# Side-chain swaps in a minibinder against SepF

The target was cell division protein SepF from Acholeplasmataceae.

Target sequence: MGFFSKSKQQTTRELPNYQKESITNSFERIIFEHITTDEDEYIMTLAQELLSGNPLVLNFEEQSPDSANKIMAFLSGVIFAVEGQIVQISQKVFLFAREQDFKDGTLKQFIDEYKE

Starting minibinder: SRKEMVEEAKKEIKELIKEVEEDEDKDEELLPFLQELLKLIEENEDNENVIRALAGPIGFAANHFRRKKRKRQ

Predicted complex (target, then binder):
Amino acid sequence: MGFFSKSKQQTTRELPNYQKESITNSFERIIFEHITTDEDEYIMTLAQELLSGNPLVLNFEEQSPDSANKIMAFLSGVIFAVEGQIVQISQKVFLFAREQDFKDGTLKQFIDEYKE
Amino acid sequence: SRKEMVEEAKKEIKELIKEVEEDEDKDEELLPFLQELLKLIEENEDNENVIRALAGPIGFAANHFRRKKRKRQ
Repeated sequence: MGFFSKSKQQTTRELPNYQKESITNSFERIIFEHITTDEDEYIMTLAQELLSGNPLVLNFEEQSPDSANKIMAFLSGVIFAVEGQIVQISQKVFLFAREQDFKDGTLKQFIDEYKE
Repeated sequence: SRKEMVEEAKKEIKELIKEVEEDEDKDEELLPFLQELLKLIEENEDNENVIRALAGPIGFAANHFRRKKRKRQ
């Protein structure tokens, strides 16, 4: 009874070999980071998480302008390549996400609630 | 030209990937990142703005690899 209702593949359509690996929404995949370093390895890890479908909410309040610009310039190139968006949600806090990660509406809802 | 810019970007990233693969200390963050950059270049060969935008990330990765090698010496 209840468990048949929980199977989206049985209730909506049959997908032979296609499986969505996760049914988590984009808000649930957000990685929140208070930036404390501009080390190269850290910056590249942020890009890899973004490209894997983990939106980033990055707080730059403890970064110098030069360090923040280094990280922002790098991520801007990556975001442009995947047609994503960078949304300033407060003075020093930015959300980064791929185009496809905006499609379920949960990031927009988060942005609207955050700016309140 | 666009074709020259694209071929230079591909050459640069492929040479860097080869150098990283031949390095004993395979960087767990660097190699997957470089492979993703190459994929983006190959998927966007007709969009010079994308290729131009990726020049920064490619240069960042190259500088990172060079600095890491110097620290190990």

All structures and binding effects described here were computed, and none was measured.

## 1. p.Glu29Thr/p.Leu54Glu/p.Phe60Lys

This mutant replaced binder Glu29 in helix 2 and Leu54 and Phe60 in helix 3. None had assignable contacts, since the starting design could not be placed reliably on SepF. Computed binding went down, and the starting design remained the parent. The mutant's placement was also uncertain, leaving the loss unexplained.

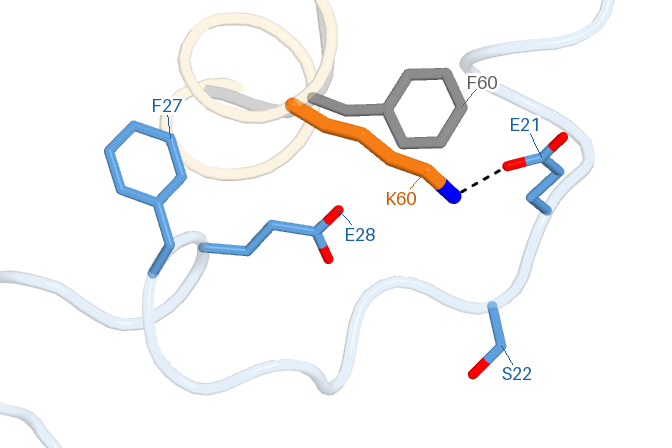
The p.Phe60Lys swap near target Glu21, Ser22, Phe27 and Glu28, with the parent overlaid on the mutant's pose, the old side chain gray, the new one orange and target residues blue. In every panel, a dashed line is a polar contact in that particular model; some don't hold up in repeat predictions, and the text doesn't count them.

## 2. p.Pro57Ile

Binder Pro57, in helix 3 and without a known partner, became a larger, branched isoleucine. The result was a predicted loss, and proline stayed. No dependable model of the complex emerged to show why.

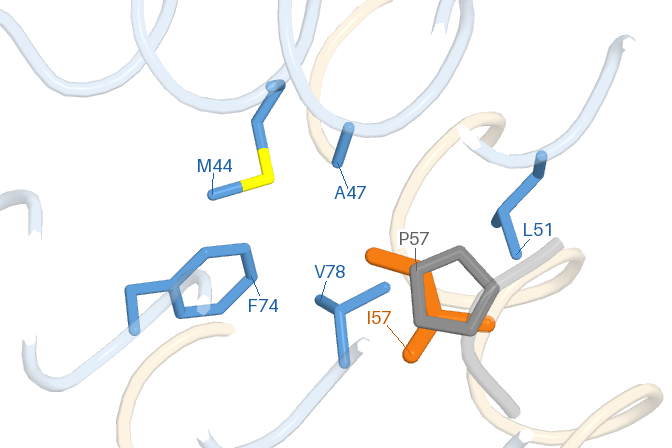
The p.Pro57Ile swap near target Met44, Ala47, Leu51, Phe74 and Val78, with the parent overlaid on the mutant's pose.

## 3. p.Phe60Leu

Leucine replaced binder Phe60, whose contacts were still undefined. Computed binding was essentially unchanged, and the parent was kept. With neither design convincingly docked, the tie said little about the aromatic ring's value.

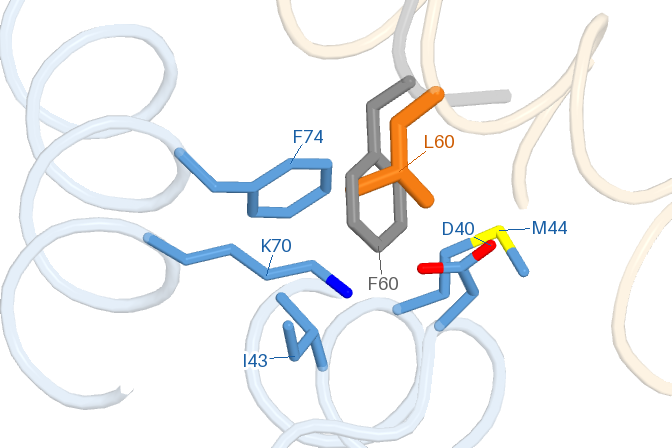
The p.Phe60Leu swap among target Asp40, Ile43, Met44, Lys70 and Phe74.

## 4. p.Pro32Asn

Binder Pro32 in helix 2, also without assignable contacts, became asparagine. The swap was computed to be favorable, and this mutant became the parent. The binder now had a defined position on SepF, although Asn32 only grazed target Gln48. Proline lacks the backbone NH used in helical hydrogen bonds, so a more regular helix 2 probably mattered more than this faint contact.

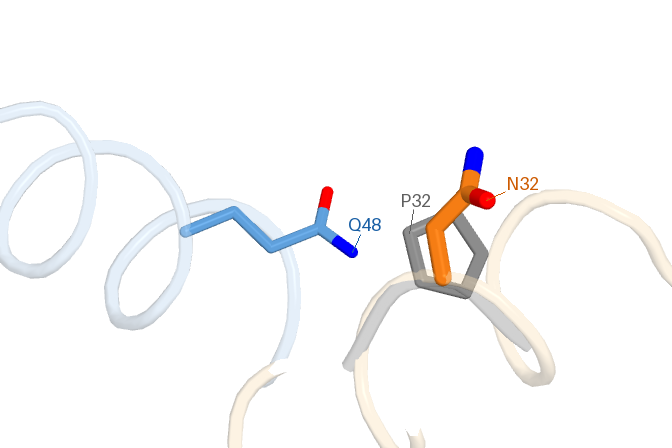
The p.Pro32Asn swap beside target Gln48.

## 5. p.Lys69Val

Valine replaced binder Lys69, which sat late in helix 3 and made no lasting contact with SepF. Predicted binding held level, and the swap was dropped. Valine did not engage the target either, which likely explained why losing the charge mattered little.

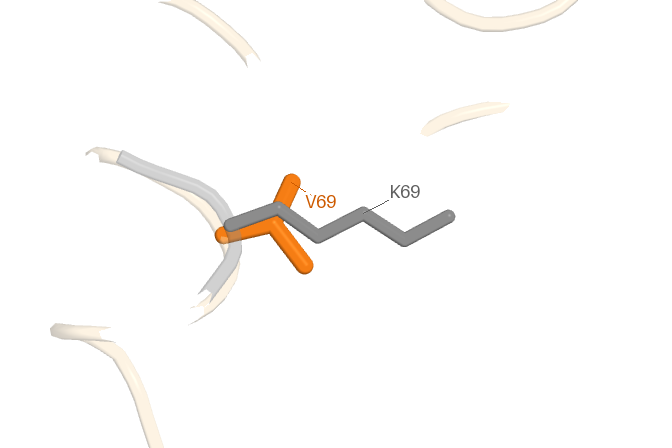
The p.Lys69Val swap, with no target residue near enough to draw.

## 6. p.Leu54Tyr

Binder Leu54, which rested against target Ala81, became tyrosine. Computed binding fell sharply, so leucine was retained. The mutant could no longer be placed with confidence. The space opposite this small helical alanine apparently accepted leucine but not a long, rigid ring with a polar tip.

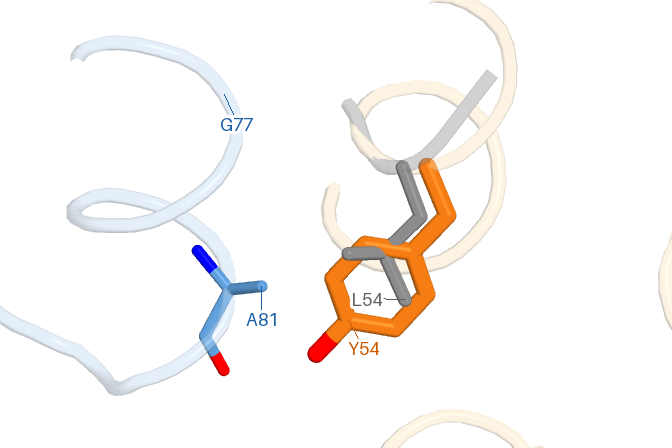
The p.Leu54Tyr swap near target Gly77 and Ala81, with the mutant overlaid on the parent's pose.

## 7. p.Pro57Ser

Serine replaced binder Pro57, which now nestled against target Phe74, Gly77 and Val78. A large predicted loss followed, and the parent stood. The mutant lacked a well-defined binding mode. Glycine leaves a shallow hollow on a helix surface, and proline's compact nonpolar ring plausibly fitted this one better than polar serine or the bulkier isoleucine tried earlier.

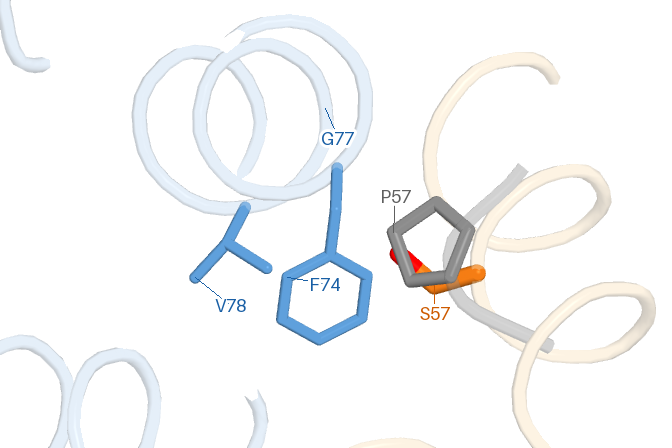
The p.Pro57Ser swap near target Phe74, Gly77 and Val78, with the mutant overlaid on the parent's pose.

## 8. p.Asn49Ala/p.Val50Lys

Two neighbors in binder helix 3 changed: Asn49, which lay against target Phe80, and Val50, which touched Phe80 and Ala81. The mutant was expected to be a much stronger binder and became the parent. Ala49 kept the Phe80 contact, while Lys50 lay along target Ala81 and Glu83 and formed a salt bridge with the latter. That charge pair was a plausible contributor, as was alanine's preference for helices, but neither swap was tried alone.

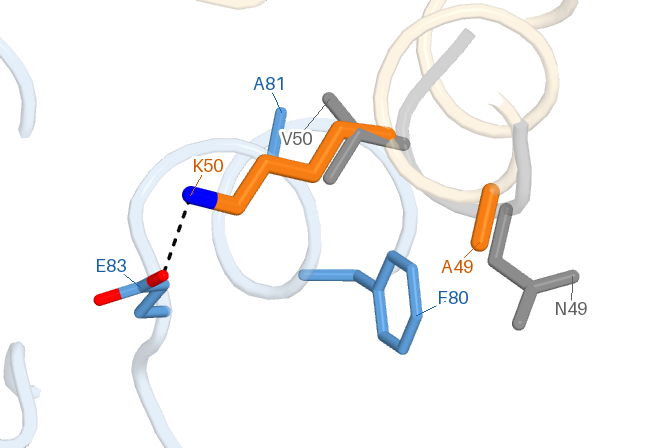
The p.Asn49Ala/p.Val50Lys swaps facing target Phe80, Ala81 and Glu83.

## 9. p.Phe33Leu

Binder Phe33 in helix 2 touched target Met44, Ala47, Gln48 and Phe74 before it was changed to leucine. Computed binding went up, and the swap was carried forward. Leu33 reached only Met44 and Gln48, so added contact did not explain the gain. Perhaps the smaller side chain let the surrounding helices settle together more easily.

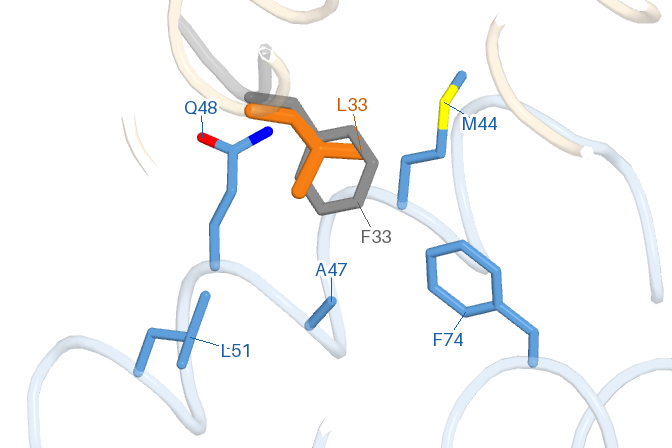
The p.Phe33Leu swap near target Met44, Ala47, Gln48, Leu51 and Phe74.

## 10. p.Pro57Leu/p.Phe60Met

This mutant altered binder Pro57, seated on target Phe74, Gly77 and Val78, and binder Phe60, which spanned target Asp40, Ile43, Met44, Lys70 and Phe74. The pair was computed to be unfavorable and was discarded. Leu57 met target Ala47 instead of proline's partners, and Met60 lost Lys70. Elsewhere, binder Glu29, Leu30 and His64 lost interactions with target Gln48, Met44 and Asp40, respectively. Such scattered changes suggested that the whole binder had shifted.

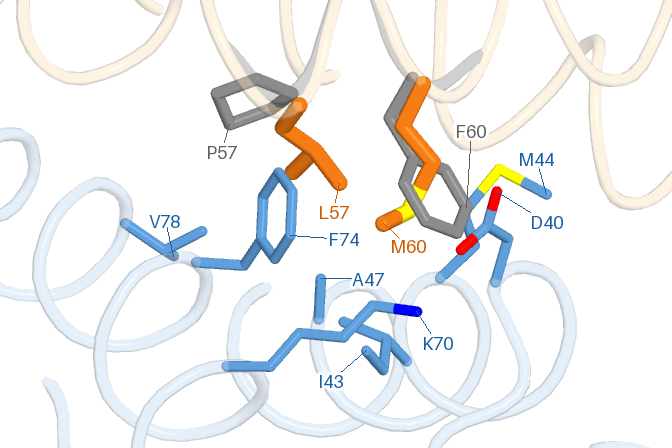
The p.Pro57Leu/p.Phe60Met swaps near target Asp40, Ile43, Met44, Ala47, Lys70, Phe74 and Val78, with the parent overlaid on the mutant's pose.

## 11. p.His64Tyr

Tyrosine replaced binder His64, a helix 3 residue that hydrogen-bonded to target Asp40 and leaned on Asp40, Glu41 and Met44. Computed binding dropped steeply, and the parent was kept. Tyr64 still touched Asp40 and Met44 but lost the hydrogen bond and Glu41, while binder Leu30 parted from Met44. In this parent, the larger ring seemed unable to repay those losses.

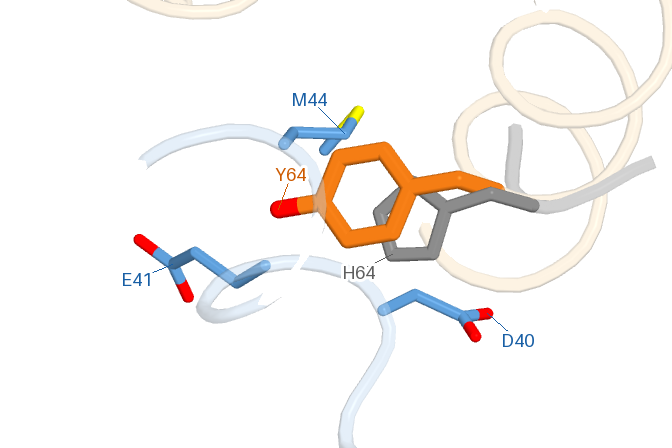
The p.His64Tyr swap beside target Asp40, Glu41 and Met44.

## 12. p.Ala53Gln

Binder Ala53, set against target Phe80 from helix 3, became glutamine. The mutant was expected to be a much weaker binder and was not adopted. Gln53 still touched Phe80, so the contacts alone gave no explanation. A longer polar side chain may have been hard to accommodate between closely spaced helices.

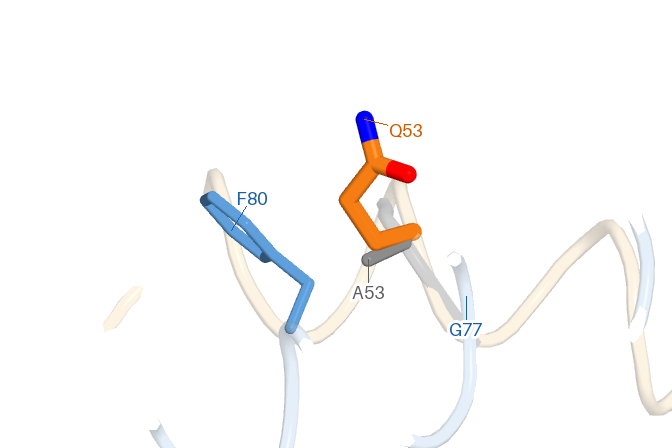
The p.Ala53Gln swap opposite target Gly77 and Phe80.

## 13. p.Glu29Leu/p.Leu37Phe/p.His64Tyr

Three binder residues changed: Glu29, linked to target Gln48 by a backbone hydrogen bond; Leu37 in helix 2, without a steady partner; and His64, hydrogen-bonded to target Asp40. Together the swaps gave a predicted gain, and all entered the parent.

Leu29 lay against target Glu41 and Gln48, Phe37 reached target Val78, and Tyr64 again touched Asp40 and Met44. Binder Glu36 gained contact with target Leu51, while binder Leu30 lost Met44 and Leu33 lost Gln48. Since p.His64Tyr alone had been a large predicted loss, the new helix 2 packing probably offset or accommodated it.

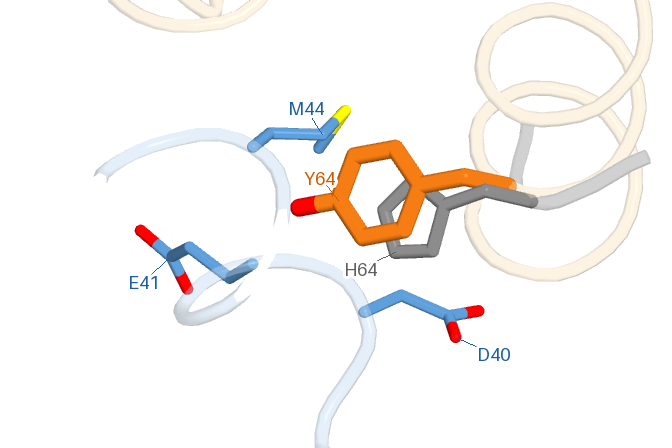
The p.His64Tyr swap of this mutant, with target Asp40, Glu41 and Met44.

## 14. p.Lys26Met/p.Leu38Lys/p.Lys69Val

These swaps affected binder Lys26 in a loop, Leu38 in helix 2 and Lys69 in helix 3, none in sustained contact with SepF. Computed binding barely moved, and the parent stayed. The replacements also remained outside the interface, presumably why their altered charges had little net effect.

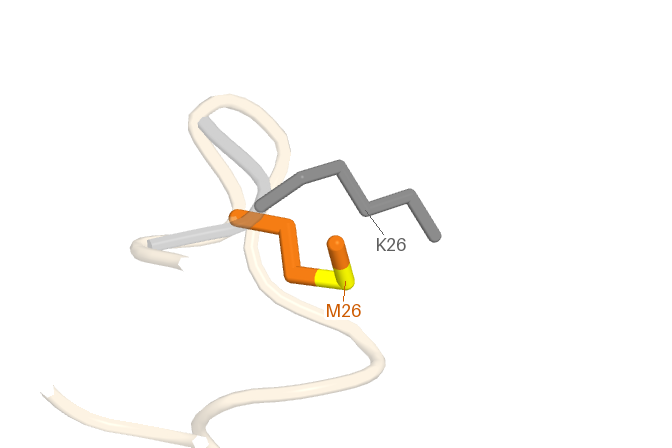
The p.Lys26Met swap, with no target residue within drawing range.

## 15. p.Leu54Val/p.Phe60Tyr

Binder Leu54, on target Ala81, was shortened, and binder Phe60, on target Asp40, Ile43, Met44, Lys70 and Phe74, gained a hydroxyl. The outcome was a predicted loss, and neither swap was kept. Val54 merely brushed target Gly77 and Ala81. Tyr60 hydrogen-bonded to Asp40 but gave up Ile43 and Met44. The added bond apparently did not compensate for thinner nonpolar packing, though each swap's share remained unknown.

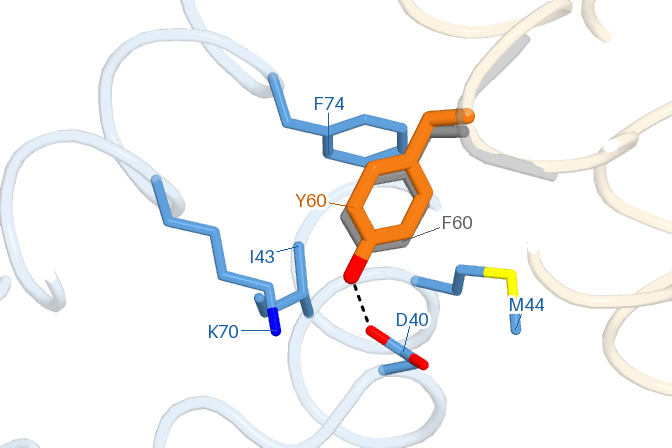
The p.Phe60Tyr swap among target Asp40, Ile43, Met44, Lys70 and Phe74.

## 16. p.Asp25Glu

Binder Asp25, a loop residue with no regular target partner, became glutamate. The swap was computed to be neutral and was left out. Glu25 kept the same charge and found no partner either, consistent with a position outside the interface.

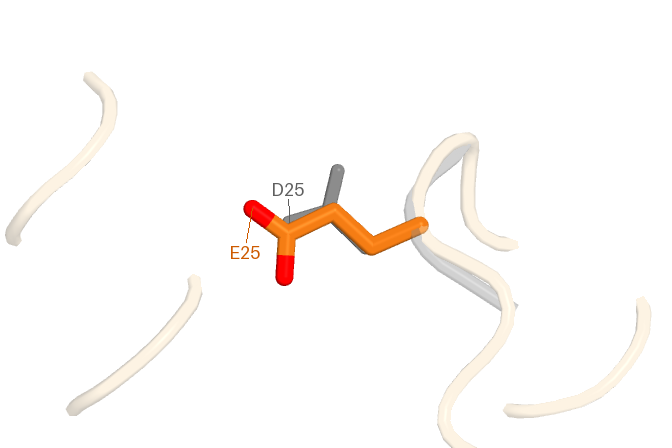
The p.Asp25Glu swap, with no target residue close enough to show.

## 17. p.Lys39Gly

Glycine replaced binder Lys39, which lay in helix 2 without consistently touching SepF. No appreciable change in binding was predicted, and lysine stayed. Gly39 likewise made no lasting contact. Glycine often destabilizes helices, but no such cost was evident here.

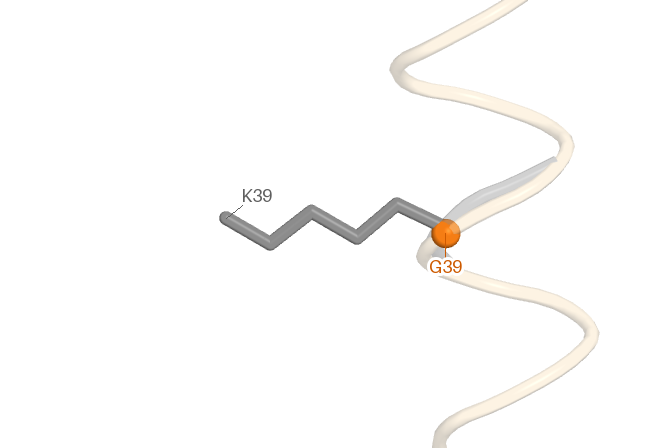
The p.Lys39Gly swap, with no target residue near enough to appear.

## 18. p.Lys50Ile/p.Pro57Leu

Isoleucine replaced binder Lys50, which touched target Phe80 and Ala81 and paired with Glu83, while leucine replaced binder Pro57 over target Phe74, Gly77 and Val78. Computed binding went down markedly, and the parent was retained. Both new side chains kept the same neighbors, but the salt bridge vanished. Binder Phe37 also lost target Val78, and binder Phe60 lost target Ile43 and Lys70. The missing charge and a leucine wedging the surfaces apart could both have contributed.

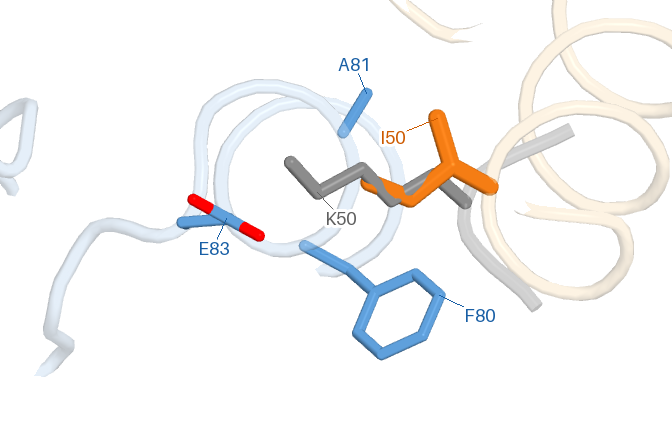
The p.Lys50Ile swap beside target Phe80, Ala81 and Glu83.

## The resulting design and what the predictions favored

Mutant 13 was the best design overall, with a large predicted gain over the start and a confidently modelled interface. It carried p.Glu29Leu/p.Pro32Asn/p.Phe33Leu/p.Leu37Phe/p.Asn49Ala/p.Val50Lys/p.His64Tyr.

Final sequence: SRKEMVEEAKKEIKELIKEVEEDEDKDELLLNLLQEFLKLIEENEDNEAKIRALAGPIGFAANYFRRKKRKRQ

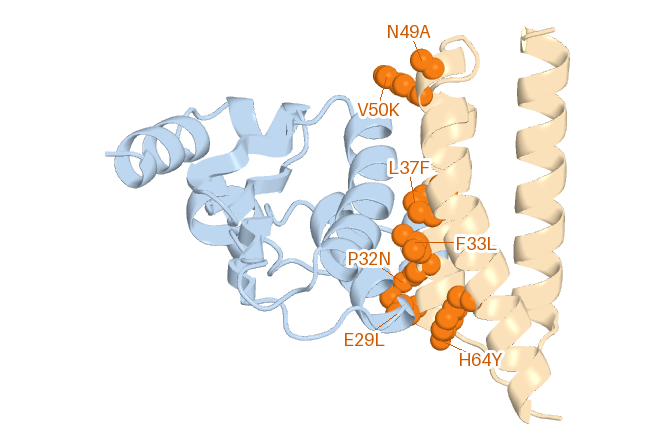
The final complex, with SepF pale blue, the binder pale orange and side chains that differ from the start as orange spheres.

The predictions favored a closely fitting, largely nonpolar helix 3 against target Phe74, Gly77, Val78, Phe80 and Ala81. On the binder, this meant small alanines at 49 and 53, leucine at 54 and compact proline at 57. Binder Phe60 extended the patch to target Ile43 and Met44, although its replacements lost ground only alongside other swaps. Salt bridges flanked this core, from binder Lys50 to target Glu83 and from binder Arg67, never varied, to target Asp40. Binder Tyr64 covered target Asp40 and Met44, but histidine was strongly preferred in the only isolated comparison.

In helix 2, the favored design had asparagine instead of proline at 32 and a hydrophobic face: Leu29 on target Glu41 and Gln48, Leu33 on Met44, Phe37 on Val78 and Leu40 on Val82. Binder Glu36 added packing against target Leu51. The swaps tried at binder positions 25, 26, 38, 39 and 69 made little computed difference.

The predictions argued against larger side chains such as glutamine at 53 or tyrosine at 54, phenylalanine at 33, and every tested replacement of Pro57. With less certainty, because the swaps came in pairs, they also disfavored shortening Leu54, altering the ring of Phe60 or removing the positive charge at 50.